Refining an antibody against a wax ester/triacylglycerol synthase domain-containing protein

Target sequence: MARHAMSSMDAAWLHMDGPAHPAVVNGLVLTAKPLDAEALGYVLRNRLLHFDRFRQRVVEPALGLGLPQWEDVEDIDLDDHLHLLALPHTPRSTAADRERALAHLVADIASQPLPRDRPLWQAHLIDRGRSGAAFMLRYHHCIGDGLAMMNVAGALFDPAAHSLRWGPPPPLAVAPAPAPVALGVGGVALPPPGGGAGERGMGGG

Starting antibody Fv, with its heavy chain (HC) and light chain (LC) each numbered sequentially: VH: EVQLVESGGGLVQPGGSLRLSCAASGFDIRYASIHWVRQSPGKGLEWVARIQPVFKSTRYADSVKGRFTISADTSKNTAYLQMNSLRAEDTAIYYCSRTMAAGHNPLDYWGQGTLVTVSS VL: DIQMTQSPILLSASVGDRVTITCRASQDDNTYVAWYQQRTNGSPRLLIYSTSKLHSGVPSRFSGSRSGTDFTLTISSLQPEDIADYYCQQHKGYKITFGAGTKVEIK

All structures here are computed, and whether an edit strengthens, weakens or preserves binding is predicted rather than measured.

Step 1. Is HC Ala101 to Gln worth making?

Result: Probably, yes. A gain in binding is predicted, and this variant replaces the starting design as the reference. In the third HC loop, alanine only grazes target Leu85 and Leu105, whereas the longer glutamine lies against His83 on a target strand. Its reach may explain the gain, although the pose also shifts, costing hydrogen bonds from LC Lys53 to target Ser111 and from the LC Gly93 backbone to target Asp117.

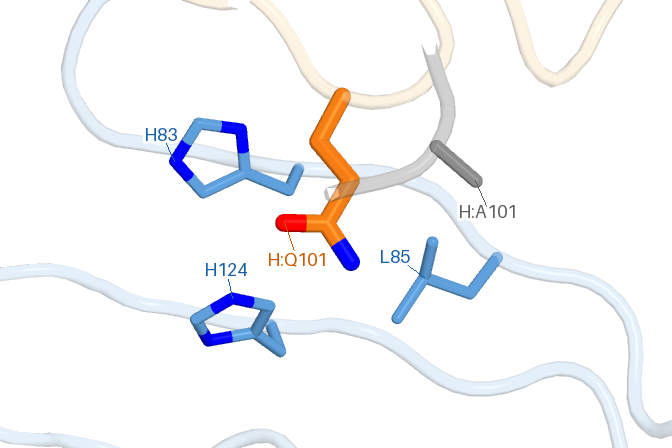
HC Ala101 to Gln near target His83 and Leu85, with the old binder overlaid on the new pose, the old side chain gray, the new one orange and target residues blue. Each close-up shows one of several predicted models, with close polar atoms joined by dashes; some don't hold up in repeat predictions, and the text doesn't count them.

Step 2. Does a variant with LC Tyr32 to Asn and LC Tyr94 to His outperform the reference?

Result: No, it is predicted to underperform and is dropped. LC Tyr32 rests on target Pro115, a natural partner for an aromatic ring, and asparagine loses that contact. LC Tyr94 has no lasting contact, and histidine merely brushes target Asp75 and Asp77. The salt bridge from HC Arg59 to target Asp77 also disappears. Either edit could be responsible.

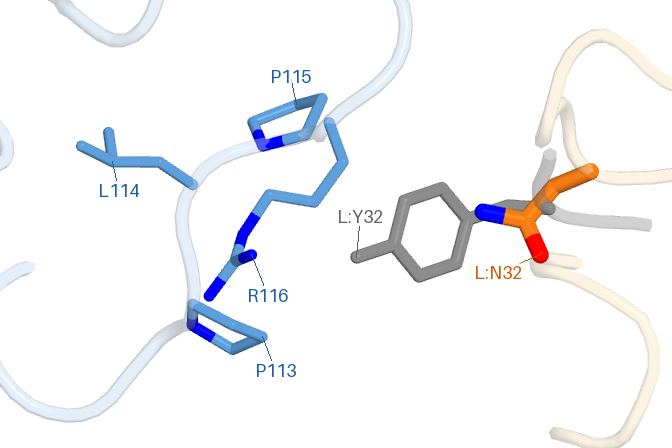
LC Tyr32 to Asn near target Pro113 and Pro115.

Step 3. Would HC Tyr31 to Val, HC Ser33 to Asp, HC Gly103 to Phe and LC Asp29 to Met make the binder better?

Result: Probably not; predicted binding is far worse, and the reference stays. HC Tyr31 normally covers target Leu84, Leu85 and Ala86 and hydrogen-bonds to Asp127, while HC Ser33 hydrogen-bonds to target Asp79. The other edited positions make only glancing contact. The variant cannot be placed reliably, so its contacts are unknown. Losing the ring and putting an acid beside target Asp79 are both plausible causes.

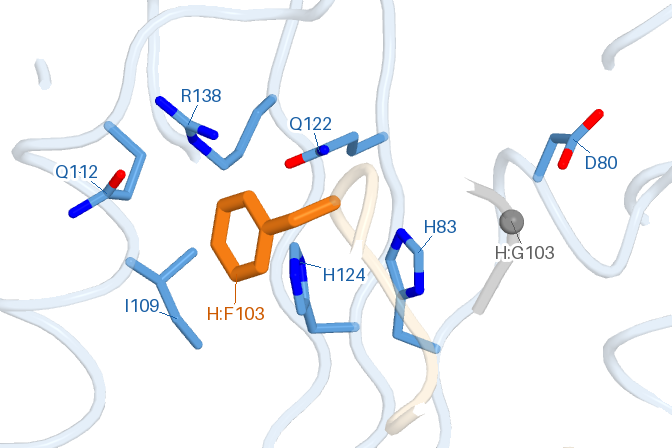
HC Gly103 to Phe, overlaid on the earlier pose near target His83, Gln112 and Gln122.

Step 4. Should I expect HC Phe55 to Leu to leave binding intact, or change it?

Result: Expect a change for the better; this becomes the reference. In the second HC loop, phenylalanine sits against target Ala37, Leu82 and Leu84, while leucine settles against Leu78 and Leu82. Both suit a nonpolar patch, but the smaller, more flexible leucine may fit this one more comfortably.

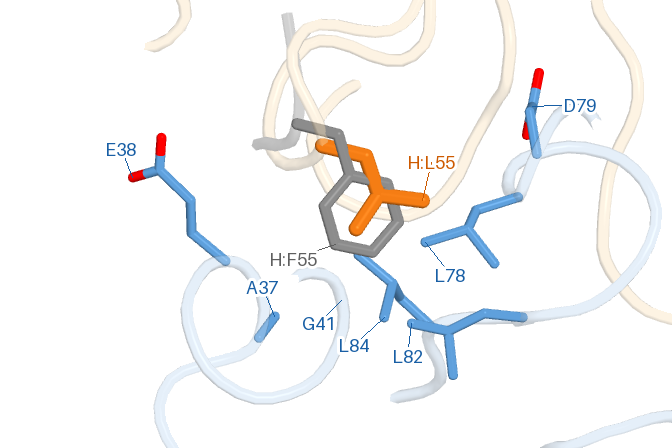
HC Phe55 to Leu among target Ala37, Leu78, Leu82 and Leu84.

Step 5. If HC Gly103 to Asp were made, would binding suffer?

Result: Yes, it is predicted to suffer, so glycine stays. Glycine lightly touches target His83, Pro115, Arg118 and Gln122. Aspartate finds no steady partner, not even the arginine, and LC Tyr32 loses its hold on target Pro115. An unpaired charge may be costly here.

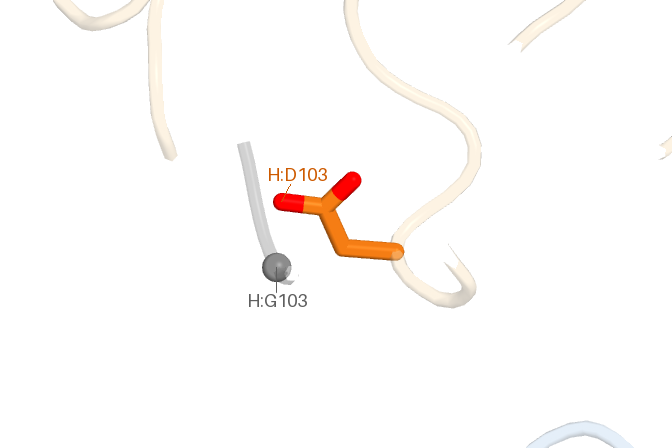
HC Gly103 to Asp, with the old binder overlaid on the new pose and no target residue near enough to draw.

Step 6. Is it worth combining HC Tyr31 to Asn, HC Arg50 to His, HC Ser57 to Lys and HC Asn105 to Ala?

Result: Probably not; binding is predicted to fall steeply, and the set is discarded. It removes the HC Tyr31 ring from the target strand, along with the arginine that forms salt bridges to target Asp77, Asp79 and Asp80. Histidine, shorter and mostly neutral, is an unlikely substitute. HC Ser57 had a hydrogen bond to target Asp77, and HC Asn105 only skimmed target Arg118. No dependable pose emerges, and the blame cannot be divided.

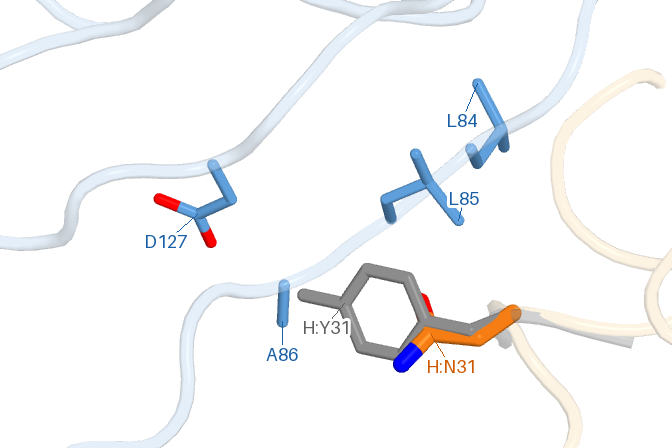
HC Tyr31 to Asn, overlaid on the earlier pose beside target Leu84, Leu85, Ala86 and Asp127.

Step 7. Does the HC Tyr31 to Gly variant bind better than the reference?

Result: No, it is predicted to do far worse, so tyrosine stays. Glycine keeps only a faint touch on target Leu84, giving up the packing along the strand and the hydrogen bond to Asp127. A new contact between HC Val54 and target Glu38 does not compensate. This lone edit marks the side chain at HC position 31, in the first loop, as a likely anchor.

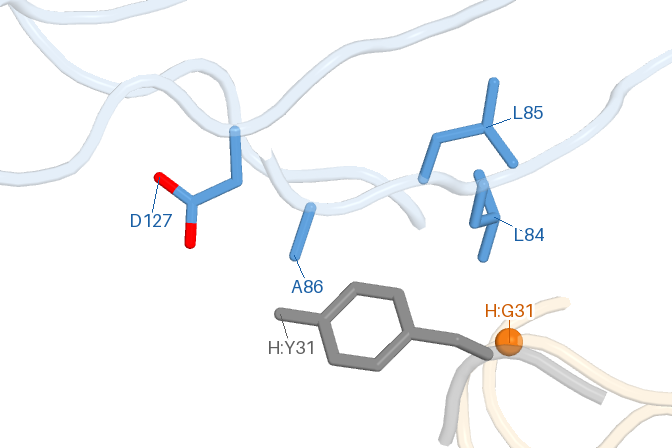
HC Tyr31 to Gly beside target Leu84, Leu85, Ala86 and Asp127.

Step 8. Would HC Tyr31 to Phe, HC Ala102 to Phe, HC Asn105 to Thr and LC Gly93 to Asp improve the binder?

Result: Probably not; it looks worse in the prediction and is set aside. HC Phe31 keeps the strand packing without the hydrogen bond. HC Phe102 reaches target Leu105 and Ile109, where alanine only brushed His83, and HC Thr105 has no stable contact. LC Asp93 lands near target Asp117, a possible repulsion.

The pose also moves. HC Leu55 leaves target Leu78, LC Tyr32 slides from target Pro115 to Pro113, HC Val54 meets target Glu38, and LC Lys53 pairs with target Asp108. No single cause can be isolated.

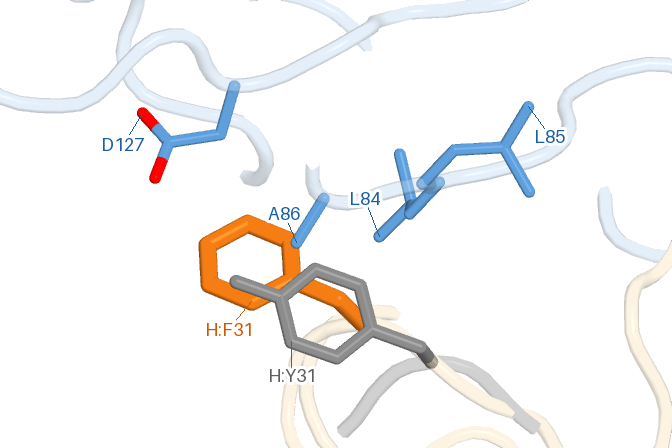
HC Tyr31 to Phe beside target Leu84, Leu85, Ala86 and Asp127.

Step 9. Should I expect HC Tyr31 to Phe, HC Ser33 to Phe, HC Gln52 to Asn and HC His104 to Asp to preserve binding, or alter it?

Result: Alter it, with a gain predicted; all four edits enter the reference. HC Phe31 still covers the strand. At target Asp79, HC Phe33 trades a hydrogen bond for packing, while the shorter HC Asn52 does the reverse. HC Asp104 gives up histidine's light touch on target Pro113 and Pro115.

In the shifted pose, HC Ser57 moves its hydrogen bond from target Asp77 to Asp79, and HC Arg50 keeps only its bridge to Asp79. HC Gln101 now lies against target Leu84 and hydrogen-bonds to its backbone. This tighter focus may explain the gain, but the credit belongs to the set.

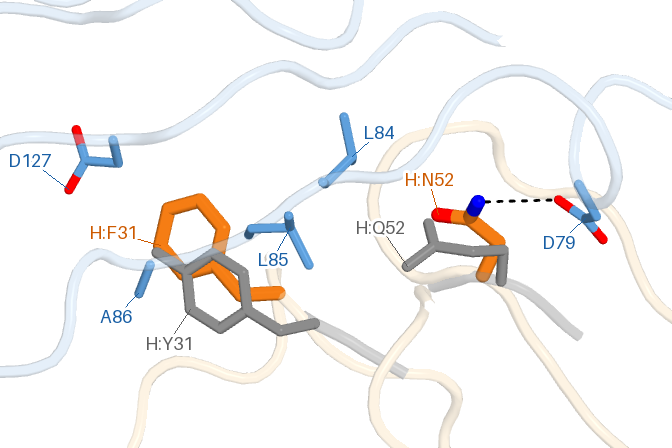
HC Tyr31 to Phe and HC Gln52 to Asn, with target Asp79, Leu84, Leu85, Ala86 and Asp127.

Step 10. Would binding suffer from HC Phe31 to Leu?

Result: Yes, a loss is predicted, and phenylalanine stays. Leucine still meets target Leu84, Leu85 and Ala86 but no longer reaches Asp127, and HC Ala102 comes away from target His83. Being hydrophobic seems insufficient here; a broad, flat ring probably covers the strand better.

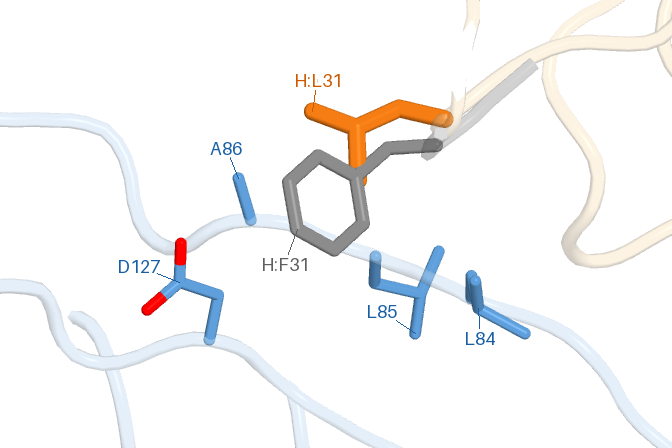
HC Phe31 to Leu beside target Leu84, Leu85, Ala86 and Asp127.

Step 11. Is HC Asn52 to Lys worth trying?

Result: Probably not; a large drop in binding is predicted, so asparagine stays. Asparagine hydrogen-bonds to target Asp79. Lysine lies along that acid without forming a salt bridge and bonds instead to the backbone of target Leu82. It may be too long, overshooting the acid and bringing extra positive charge to a site HC Arg50 already serves.

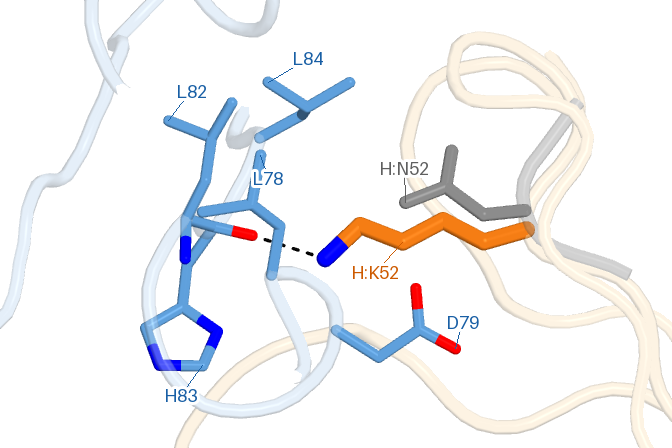
HC Asn52 to Lys near target Asp79 and Leu82.

Step 12. Does the HC Gln101 to Leu variant outperform the reference?

Result: No, it is predicted to fall short, and glutamine is kept. Leucine retains contact with target Leu84 but loses His83 and cannot make glutamine's hydrogen bond to the Leu84 backbone. An exposed strand backbone offers polar partners even where its side chains are greasy, which probably favors the amide.

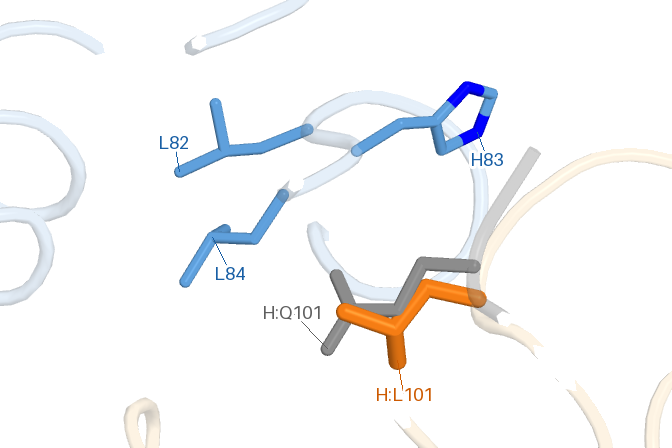
HC Gln101 to Leu beside target Leu82, His83 and Leu84.

Step 13. Would HC Leu55 to Val make the binder better?

Result: Probably not; predicted binding is weaker, so leucine remains. By now leucine only skims target Ala37, Leu78, Asp79 and Leu82, and valine skims Glu38 and Asp79 instead. Such faint contacts explain little, but valine may be too short for the nonpolar patch. With step 4, this suggests an intermediate size fits best.

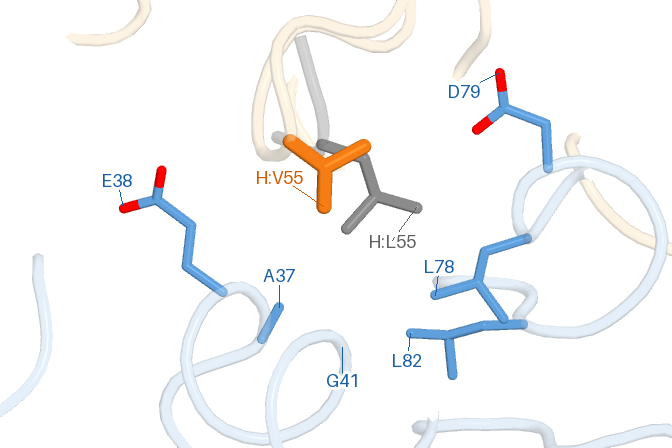
HC Leu55 to Val near target Glu38, Leu78, Asp79 and Leu82.

Step 14. Should I expect HC Arg50 to Lys with HC Gly103 to Asn to leave binding intact, or change it?

Result: Expect an improvement; the pair joins the reference. Lysine preserves the salt bridge to target Asp79. Where glycine had no steady contact, asparagine rests on target Pro115 and hydrogen-bonds to Gln122, although HC Ala102 loses its packing on target His83 and Leu85. A neutral amide may suit this spot better than the acid of step 5, but neither edit is tested alone.

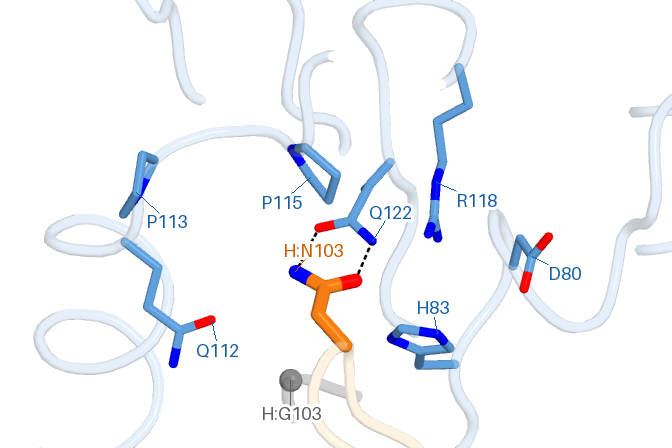
HC Gly103 to Asn near target Pro115 and Gln122, with the old binder overlaid on the new pose.

Step 15. If HC Val54 to Gly and HC Ala102 to Gly were made, would binding suffer?

Result: No, it is predicted to hold about steady, and the reference stands. Valine's packing on target Ala37 and Leu84 fades to a light touch, but HC Leu55 moves in against target Ala37, Leu82 and Leu84, apparently compensating. HC position 102 only grazes target His83 either way.

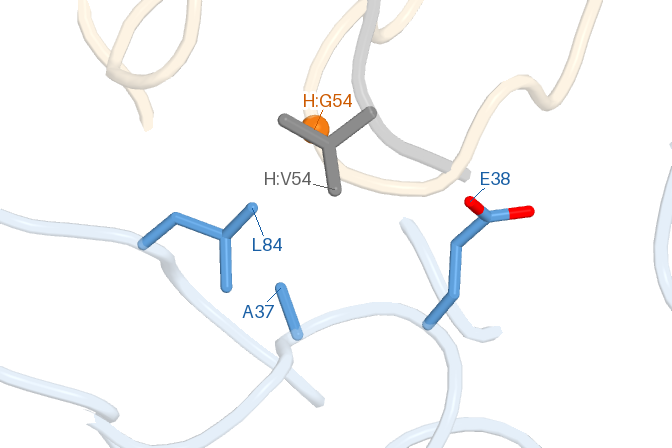
HC Val54 to Gly near target Ala37, Glu38 and Leu84.

Step 16. Is HC Val54 to Gly worthwhile by itself?

Result: Not for binding; no real change is expected, so valine stays. Again glycine loosens the contact with target Ala37 and Leu84, and HC Leu55 takes over. The neighbors seem able to share this patch, and the match with step 15 suggests the HC Ala102 side chain adds little.

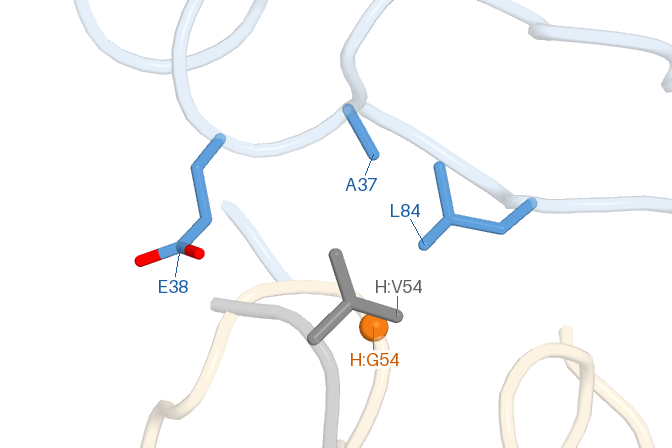
HC Val54 to Gly, with target Ala37, Glu38 and Leu84.

Step 17. Does a variant with HC Phe31 to Tyr and HC Ser57 to Ala beat the reference?

Result: No, predicted binding is on par, and neither edit is adopted. Tyrosine keeps the ring's packing and restores the hydrogen bond to target Asp127. Alanine forfeits serine's hydrogen bond to target Asp79, against which HC Asn52 now also packs. The effects may cancel, or both may be small.

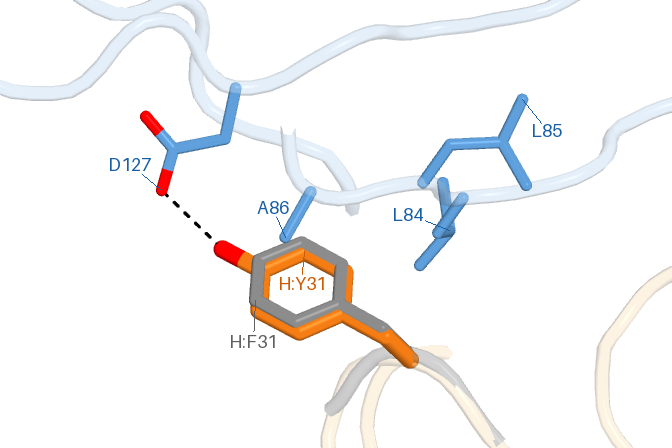
HC Phe31 to Tyr beside target Leu84, Leu85, Ala86 and Asp127.

The best design is the reference from step 14, carrying HC Phe31, Phe33, Lys50, Asn52, Leu55, Gln101, Asn103 and Asp104 with an unchanged LC. It has a confidently modelled interface and is predicted to bind far better than the start.

Final sequence: VH: EVQLVESGGGLVQPGGSLRLSCAASGFDIRFAFIHWVRQSPGKGLEWVAKINPVLKSTRYADSVKGRFTISADTSKNTAYLQMNSLRAEDTAIYYCSRTMQANDNPLDYWGQGTLVTVSS VL: DIQMTQSPILLSASVGDRVTITCRASQDDNTYVAWYQQRTNGSPRLLIYSTSKLHSGVPSRFSGSRSGTDFTLTISSLQPEDIADYYCQQHKGYKITFGAGTKVEIK

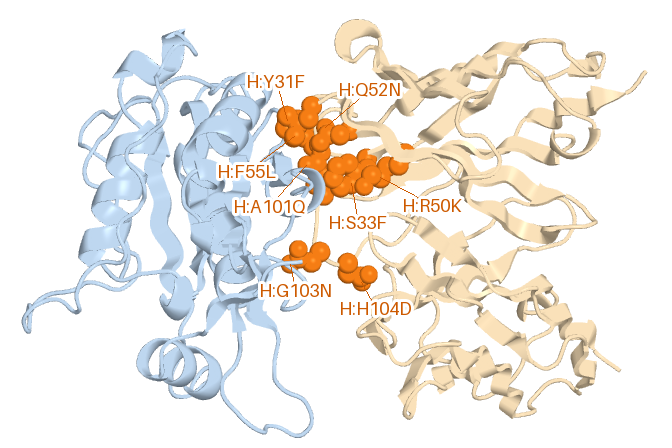
The whole final complex, with the target pale blue, the binder pale orange and side chains that differ from the start as orange spheres.

The predictions favor an HC-led grip on the target strand from His83 to Ala86 and on nearby Asp79. The strand is best served by an aromatic ring, Phe or Tyr, at HC 31 and by a glutamine at HC 101 that can bond to its backbone. Target Asp79 takes a positive charge at HC 50 and a short amide at HC 52, supported by HC Phe33 and Ser57, while HC Arg59 pairs with target Asp77. Leucine is preferred at HC 55, and asparagine at HC 103 reaches target Pro115 and Gln122. HC 54 and 102 tolerate glycine.

The predictions disfavor losing the ring at HC 31, lysine at HC 52, valine at HC 55, leucine at HC 101 and aspartate at HC 103. Less certainly, since these come only in combined edits, they argue against removing LC Tyr32 or placing acids beside the target's aspartates.